Target, the bacterial transcriptional repressor NrdR: MIQDLEVAIMTLYMVCPYCNKEETNVIDSRKNNEGNSIRRRRECPKCDLRFTTYEKADIGLMVQKRSGEIQEFDYEKLYKGIENAFGGLDINDKKLKTLVDNVHNEIKSNGNKVKTELIGETVLSHLKETNKVAYLRFASVYKEFSDASDFEKEVAEL

Starting minibinder: GRREKVKKELDELNKALEEQFKEAETDEERERLRREARKWYDFLKENRPIIREFYKEALGYLE

Backbone model:
Amino acid sequence: MIQDLEVAIMTLYMVCPYCNKEETNVIDSRKNNEGNSIRRRRECPKCDLRFTTYEKADIGLMVQKRSGEIQEFDYEKLYKGIENAFGGLDINDKKLKTLVDNVHNEIKSNGNKVKTELIGETVLSHLKETNKVAYLRFASVYKEFSDASDFEKEVAEL
Amino acid sequence: GRREKVKKELDELNKALEEQFKEAETDEERERLRREARKWYDFLKENRPIIREFYKEALGYLE
């Protein structure tokens, strides 16, 4: 009972962004179309204004670098890396976000700790299916082709 | 600056290469693709210090 009340109190602490009332009420909860976040409509009992919050699972994804160092996974860095592969190419924001989310979901399916190599190979796999030039841009950095013949082999297989 | 100029030229080369991929069905078209891809690779190699820093900033998390 007391532990359940303490957990409930912690989950109700959502500050009103307008007037800073420390507790606000949930008046509606829905899953999004993908089922991977909960959208909550909230109302402040002090100022009566409404706002929306989103809850998503966080598995605490960690990345092990080649050095052995472990760092937190950063979605925005993944997004920017993939976005950069499309520099000068035609891709809309929705398609880009879907691609990044698909890569992210595949990485997460391997657990909450992954090696840098898995991330790089996952990005390459998805880019290869999406745009061959974006694939080559990312591969040129990631694989560090030592000479033109290795690069030409990659192009020939596309 | 030089970094912006390199990025603009790279973006133009990306578009040219994408067009060649769309057209490359015959052996002759595949050979043109190979030549265009080689221009792209040579540009990256010639500008490697700038390109490496540019890509490293964009992909640095994934190293």

The binder laid two helices across a largely helical site. Its first helix ran along the target's G87–L89 loop, V133 and R137. The second stretched from target F151, E152 and V155, past V141, to F73, K77 and I119. All structures and effects on binding described here were computed rather than measured.

Per the model, the first trial, F21->Y/Y55->M/L62->Y, probably impaired recognition of the target. The original residues had touched target L136, V141 and F138, respectively. The variant could not be placed reliably, so its contacts offered no explanation.

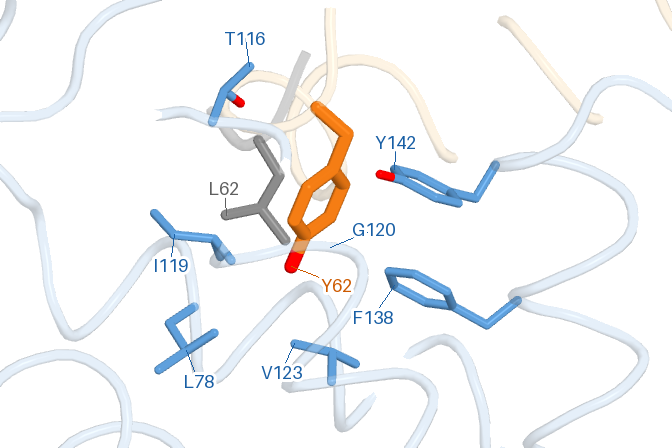
L62->Y near target I119, F138 and Y142, with the old side chain gray, the new one orange and target residues blue. The close-ups each come from a single predicted structure, whose polar contacts are dashed; the discussion ignores those that don't recur across predictions.

Introducing L10->I/F21->Y/A37->S into the starting binder decreased its predicted affinity. L10 had rested on target R137, and A37 on target F151 and V155. The pose was again uncertain, and although both trials shared F21->Y, neither isolated it.

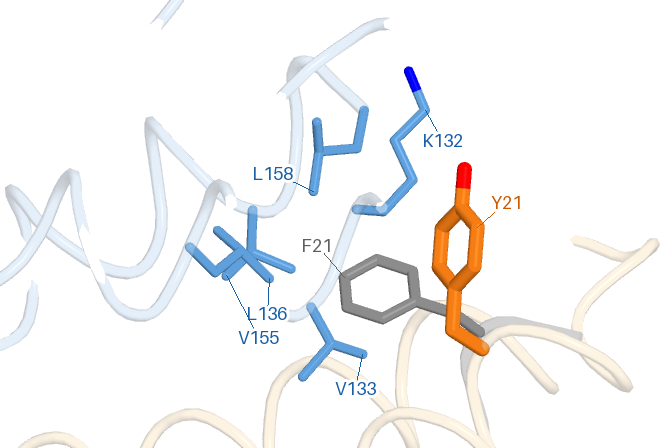
F21->Y beside target K132, V133 and L136.

Following I51->V, the modelled complex was more stable, and this variant became the working design. In the second helix, I51 had made no consistent target contact, and valine only grazed target V141. New contacts elsewhere, including binder Y41 with target F145 and binder E63 with the target R66 backbone, suggested that the smaller side chain acted indirectly by letting the helix settle differently.

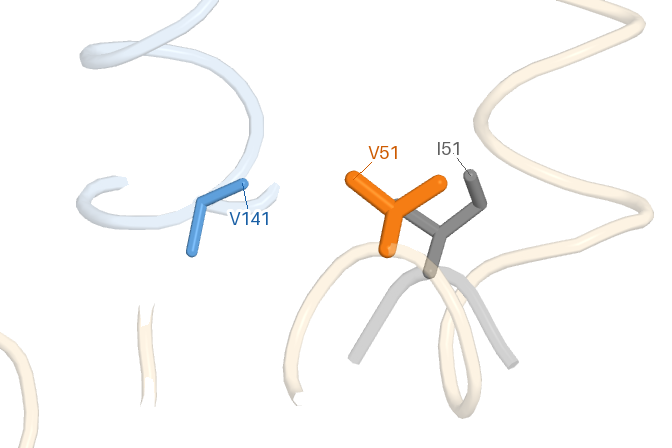
I51->V beside target V141.

According to the model, E18->D/F54->V/E63->Q probably weakened recognition. Aspartate preserved the hydrogen bond to target N131, but binder positions 54 and 63 lost their backbone hydrogen bonds to target N84 and R66. Binder Y41 also parted from target F145. Any of these losses could have contributed.

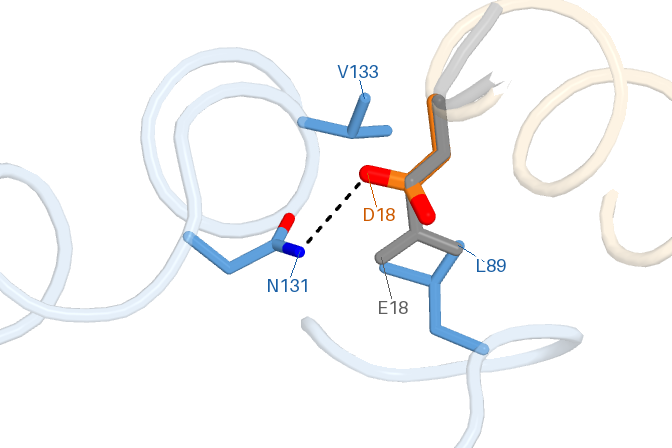
E18->D with target L89, N131 and V133.

Introducing N14->S into the first helix greatly increased predicted affinity, and the change was carried forward. Asparagine had hydrogen-bonded to the target G87 backbone and touched L89 and V133. Serine bonded instead to target R137, while binder L44 gained contact with target S140. The short hydroxyl side chain may have engaged the arginine while allowing a closer fit.

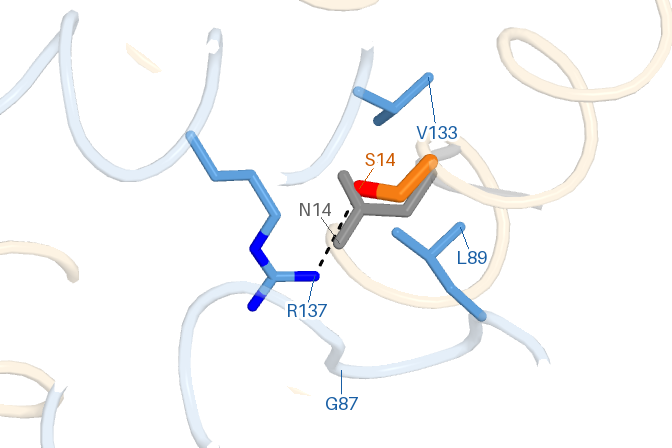
N14->S among target G87, L89, V133 and R137.

With F21->Y alone, the complex was predicted to be less stable. Tyrosine retained the ring's contacts with target K132, V133, L136, V155 and L158 and added a hydrogen bond to the V155 backbone. That bond probably did not repay the cost of removing a hydroxyl from water into a mostly nonpolar pocket.

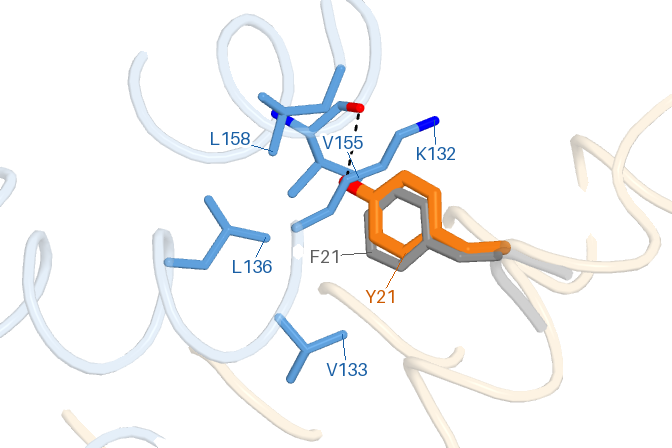
F21->Y among target V133, L136, V155 and L158.

Per the model, Y41->W probably left recognition intact, and the working design kept tyrosine. Both rings reached from the second helix to target A148 and F151, with the indole exchanging D147 for F145. This surface appeared to accommodate a larger aromatic without rewarding it.

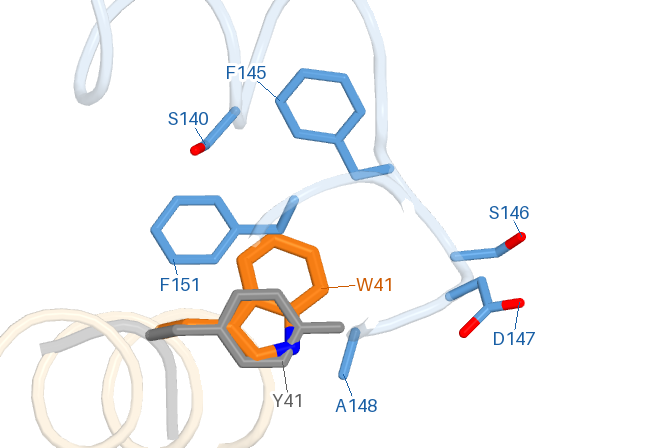
Y41->W near target F145, D147, A148 and F151.

Introducing R48->P lowered the computed affinity. Arginine had only brushed target F145, and proline made no lasting contact. However, binder L44 lost target S140, and binder Y55 lost target F138 and its hydrogen bond to N84. Proline lacks the amide hydrogen that a helix uses, so it plausibly distorted the second helix.

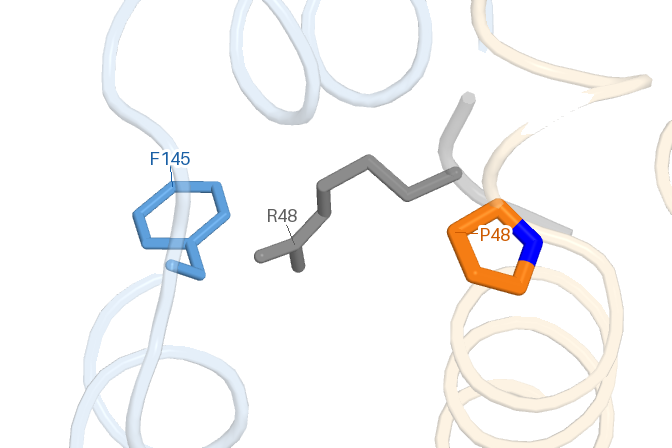
R48->P beside target F145.

Following W40->F/Y55->W/Y61->L, the modelled complex was more stable, and all three second-helix changes entered the working design. F40 kept contact with target L136, R137 and F151 but not S140. W55 covered much the same surface as tyrosine, replacing hydrogen bonds to target N84 and R137 with one to the G81 backbone. L61 gave up target V63, Q71 and D74, retained F73 and K77, and reached the aliphatic L78 and I119. Better nonpolar fit was a plausible cause, although no single change could be credited.

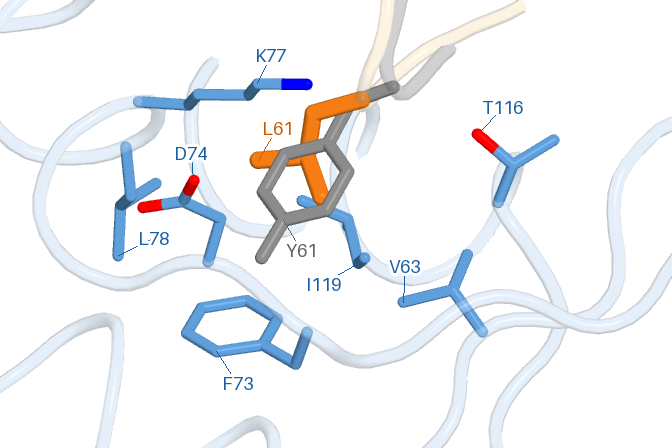
Y61->L among target F73, K77, L78 and I119.

The model indicated that E18->Y probably made little difference to recognition, and it was not retained. Tyrosine still lay against target L89 and V133 but touched N131 without the glutamate's hydrogen bond. Ring packing may have offset the lost polar interaction.

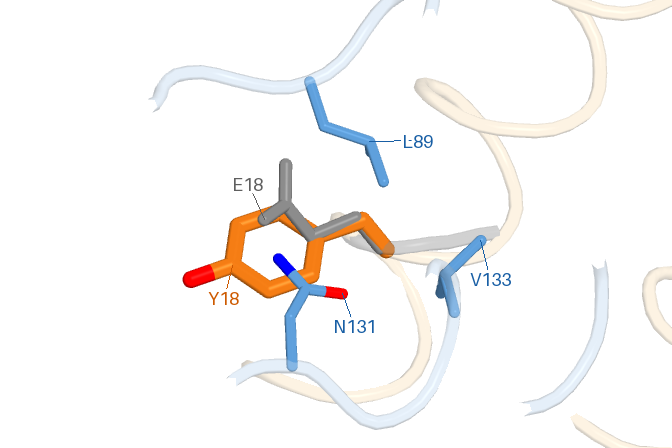
E18->Y with target L89, N131 and V133.

Introducing S14->Q/E18->Y/L62->Y sharply decreased predicted affinity. Glutamine still bonded to target R137 but lost L89, and Y18 touched only target V133. Y62 left target F138 and Y142 for the V63, F73 and K77 surface, while binder L61 gained target F138, suggesting a rearranged binder C-terminus. Because E18->Y alone had been tolerated, the added bulk at 14 or 62 was the likelier cause.

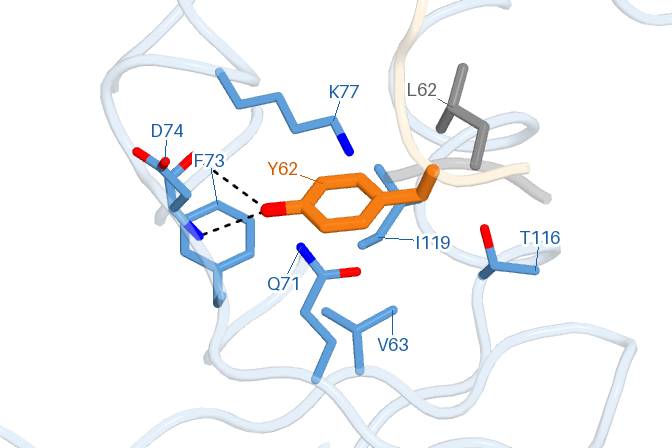
L62->Y near target V63, Q71, F73 and K77.

After L44->T/W55->M/L61->M, the computed complex was less stable. T44 sat more firmly on target S140, but M55 lost target G81 and N84, and M61 held none of leucine's contacts. Flexible methionines may have anchored this end of the helix less well, though the three effects were not separated.

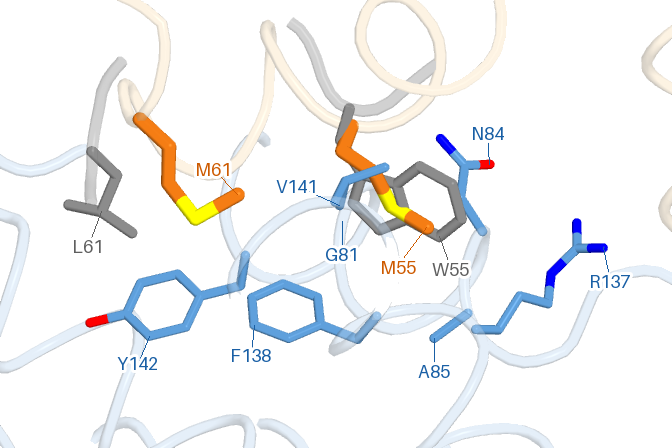
L61->M and W55->M near target G81, N84, F138 and V141, with the old binder laid onto the new pose.

Per the model, Y41->F probably preserved recognition, and the working design stayed as it was. Phenylalanine maintained contact with target D147, A148 and F151 and added F145. Together with the tryptophan result, this implied that the tyrosine hydroxyl was dispensable.

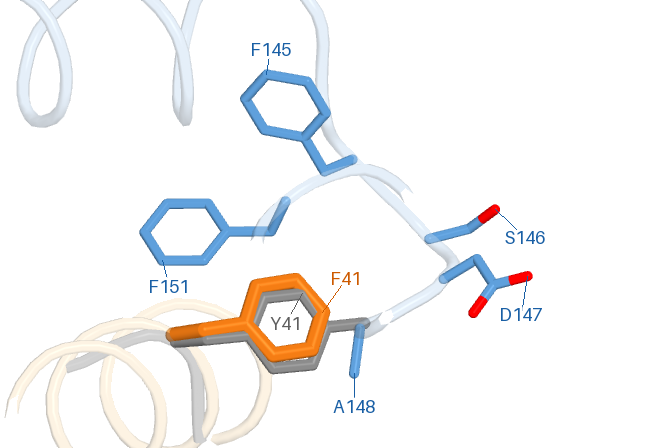
Y41->F near target F145, D147, A148 and F151.

Introducing K15->R into the first helix left predicted affinity essentially unchanged, and lysine was kept. Its salt bridge to target D90 gave way to a hydrogen bond from arginine to the target G88 backbone, apparently an even exchange along the same loop.

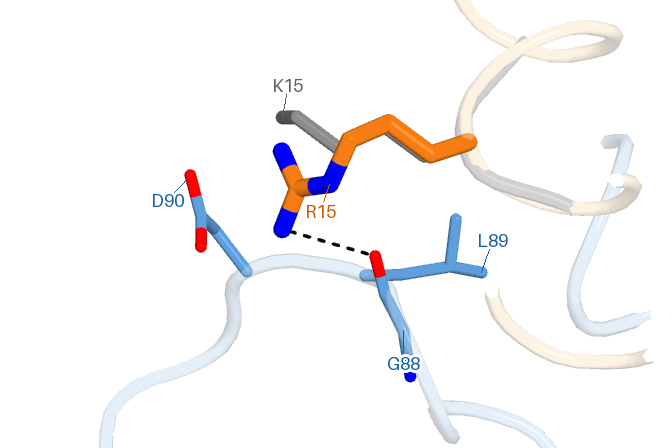
K15->R beside target G88, L89 and D90.

Following R34->N, the modelled complex was about equally stable, and the change was set aside. The shorter asparagine lost the salt bridge to target E152 and scarcely reached V155. That ion pair seemed to add little, perhaps because binder R38, one turn along the helix, also paired with target E152.

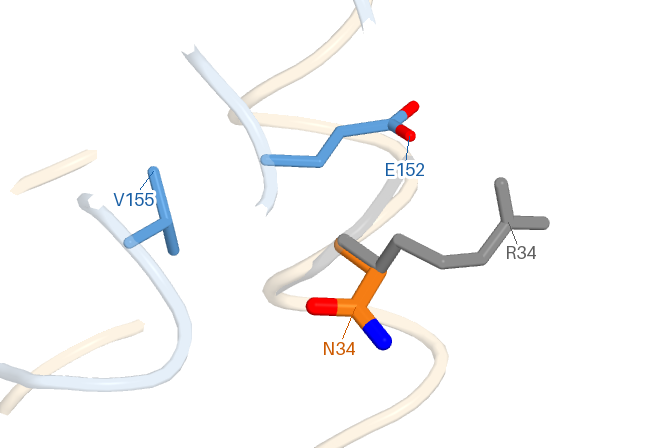
R34->N near target E152 and V155.

In the model, L61->V probably left recognition intact, and leucine remained. Valine touched only target K77, losing F73, L78, I119 and the backbone hydrogen bond to T116. The contacts did not explain why this loss was tolerated.

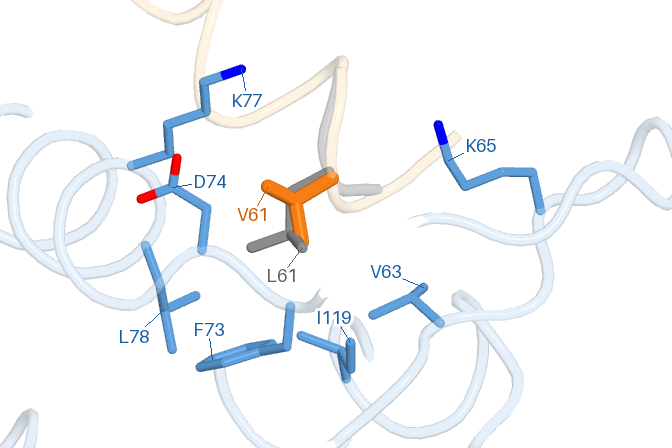
L61->V among target F73, K77, L78 and I119.

Introducing K7->Q left the computed affinity about the same, and it was not adopted. Glutamine removed a positive charge from the first helix near target R137 and lightly touched target N84. Any repulsion from the flexible lysine had presumably been weak.

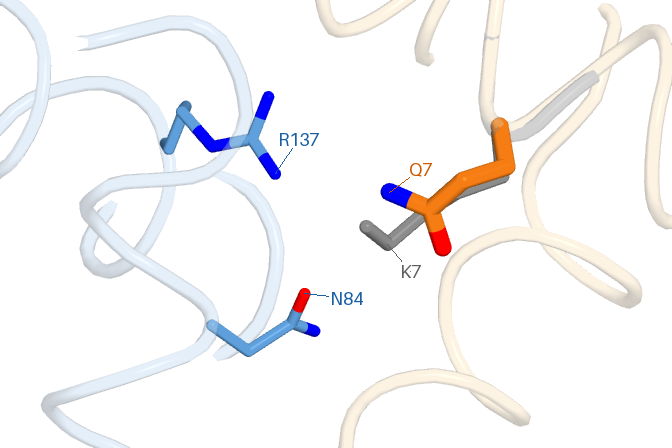
K7->Q near target N84 and R137.

Following F21->L, the complex was predicted to be less stable. Leucine kept contact with target L158 but no longer reached K132, V133, L136 or V155. It was apparently too small to span the pocket that the phenyl ring had filled.

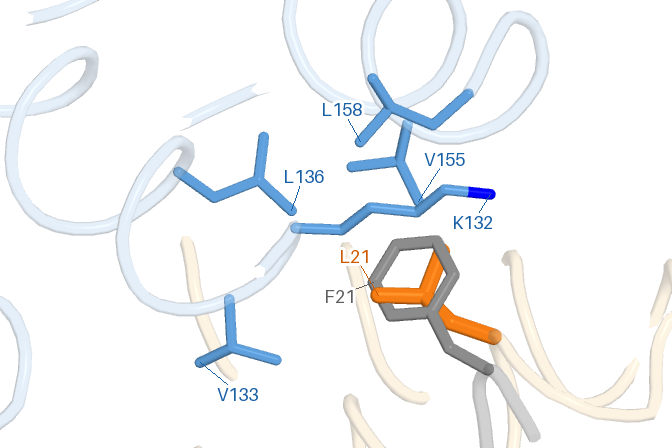
F21->L among target K132, V133, L136, V155 and L158.

The best design overall carried N14->S/W40->F/I51->V/Y55->W/Y61->L and was predicted to bind far better than the starting binder: GRREKVKKELDELSKALEEQFKEAETDEERERLRREARKFYDFLKENRPIVREFWKEALGLLE

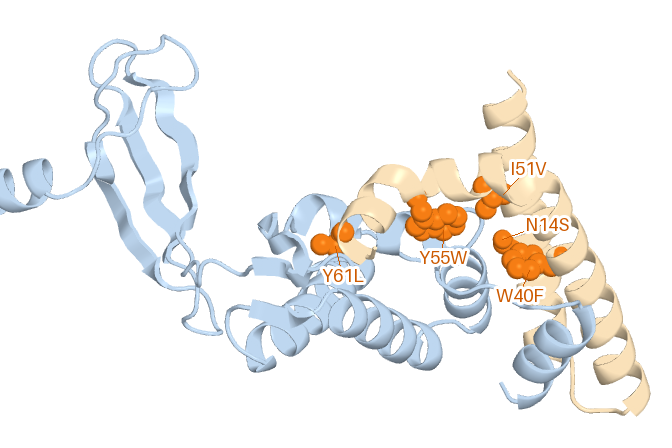
The whole final complex, with the target pale blue, the binder pale orange and side chains that differ from the start as orange spheres.

Overall, the predictions favored nonpolar anchors arranged around polar contacts to target R137. On the first helix, they preferred a small hydrogen-bonding serine at 14, alongside the untested D11 salt bridge to the same arginine, and phenylalanine at 21 for the pocket lined by target V133, L136 and V155. On the second, they favored the smaller valine at 51 and, as a set, F40 against target L136 and F151, W55 between target G81 and V141, and an aliphatic residue at 61. Binder L62 covered target I119, F138 and Y142, and every aromatic tried at 41 served.

Binder positions 7, 15, 18 and 34 tolerated the single changes tried. The predictions argued against a hydroxyl or a smaller side chain at 21 and against proline within the second helix. Less certainly, because these changes came in combinations, they also disfavored greater bulk at 14 and 62 and methionine at 55 and 61.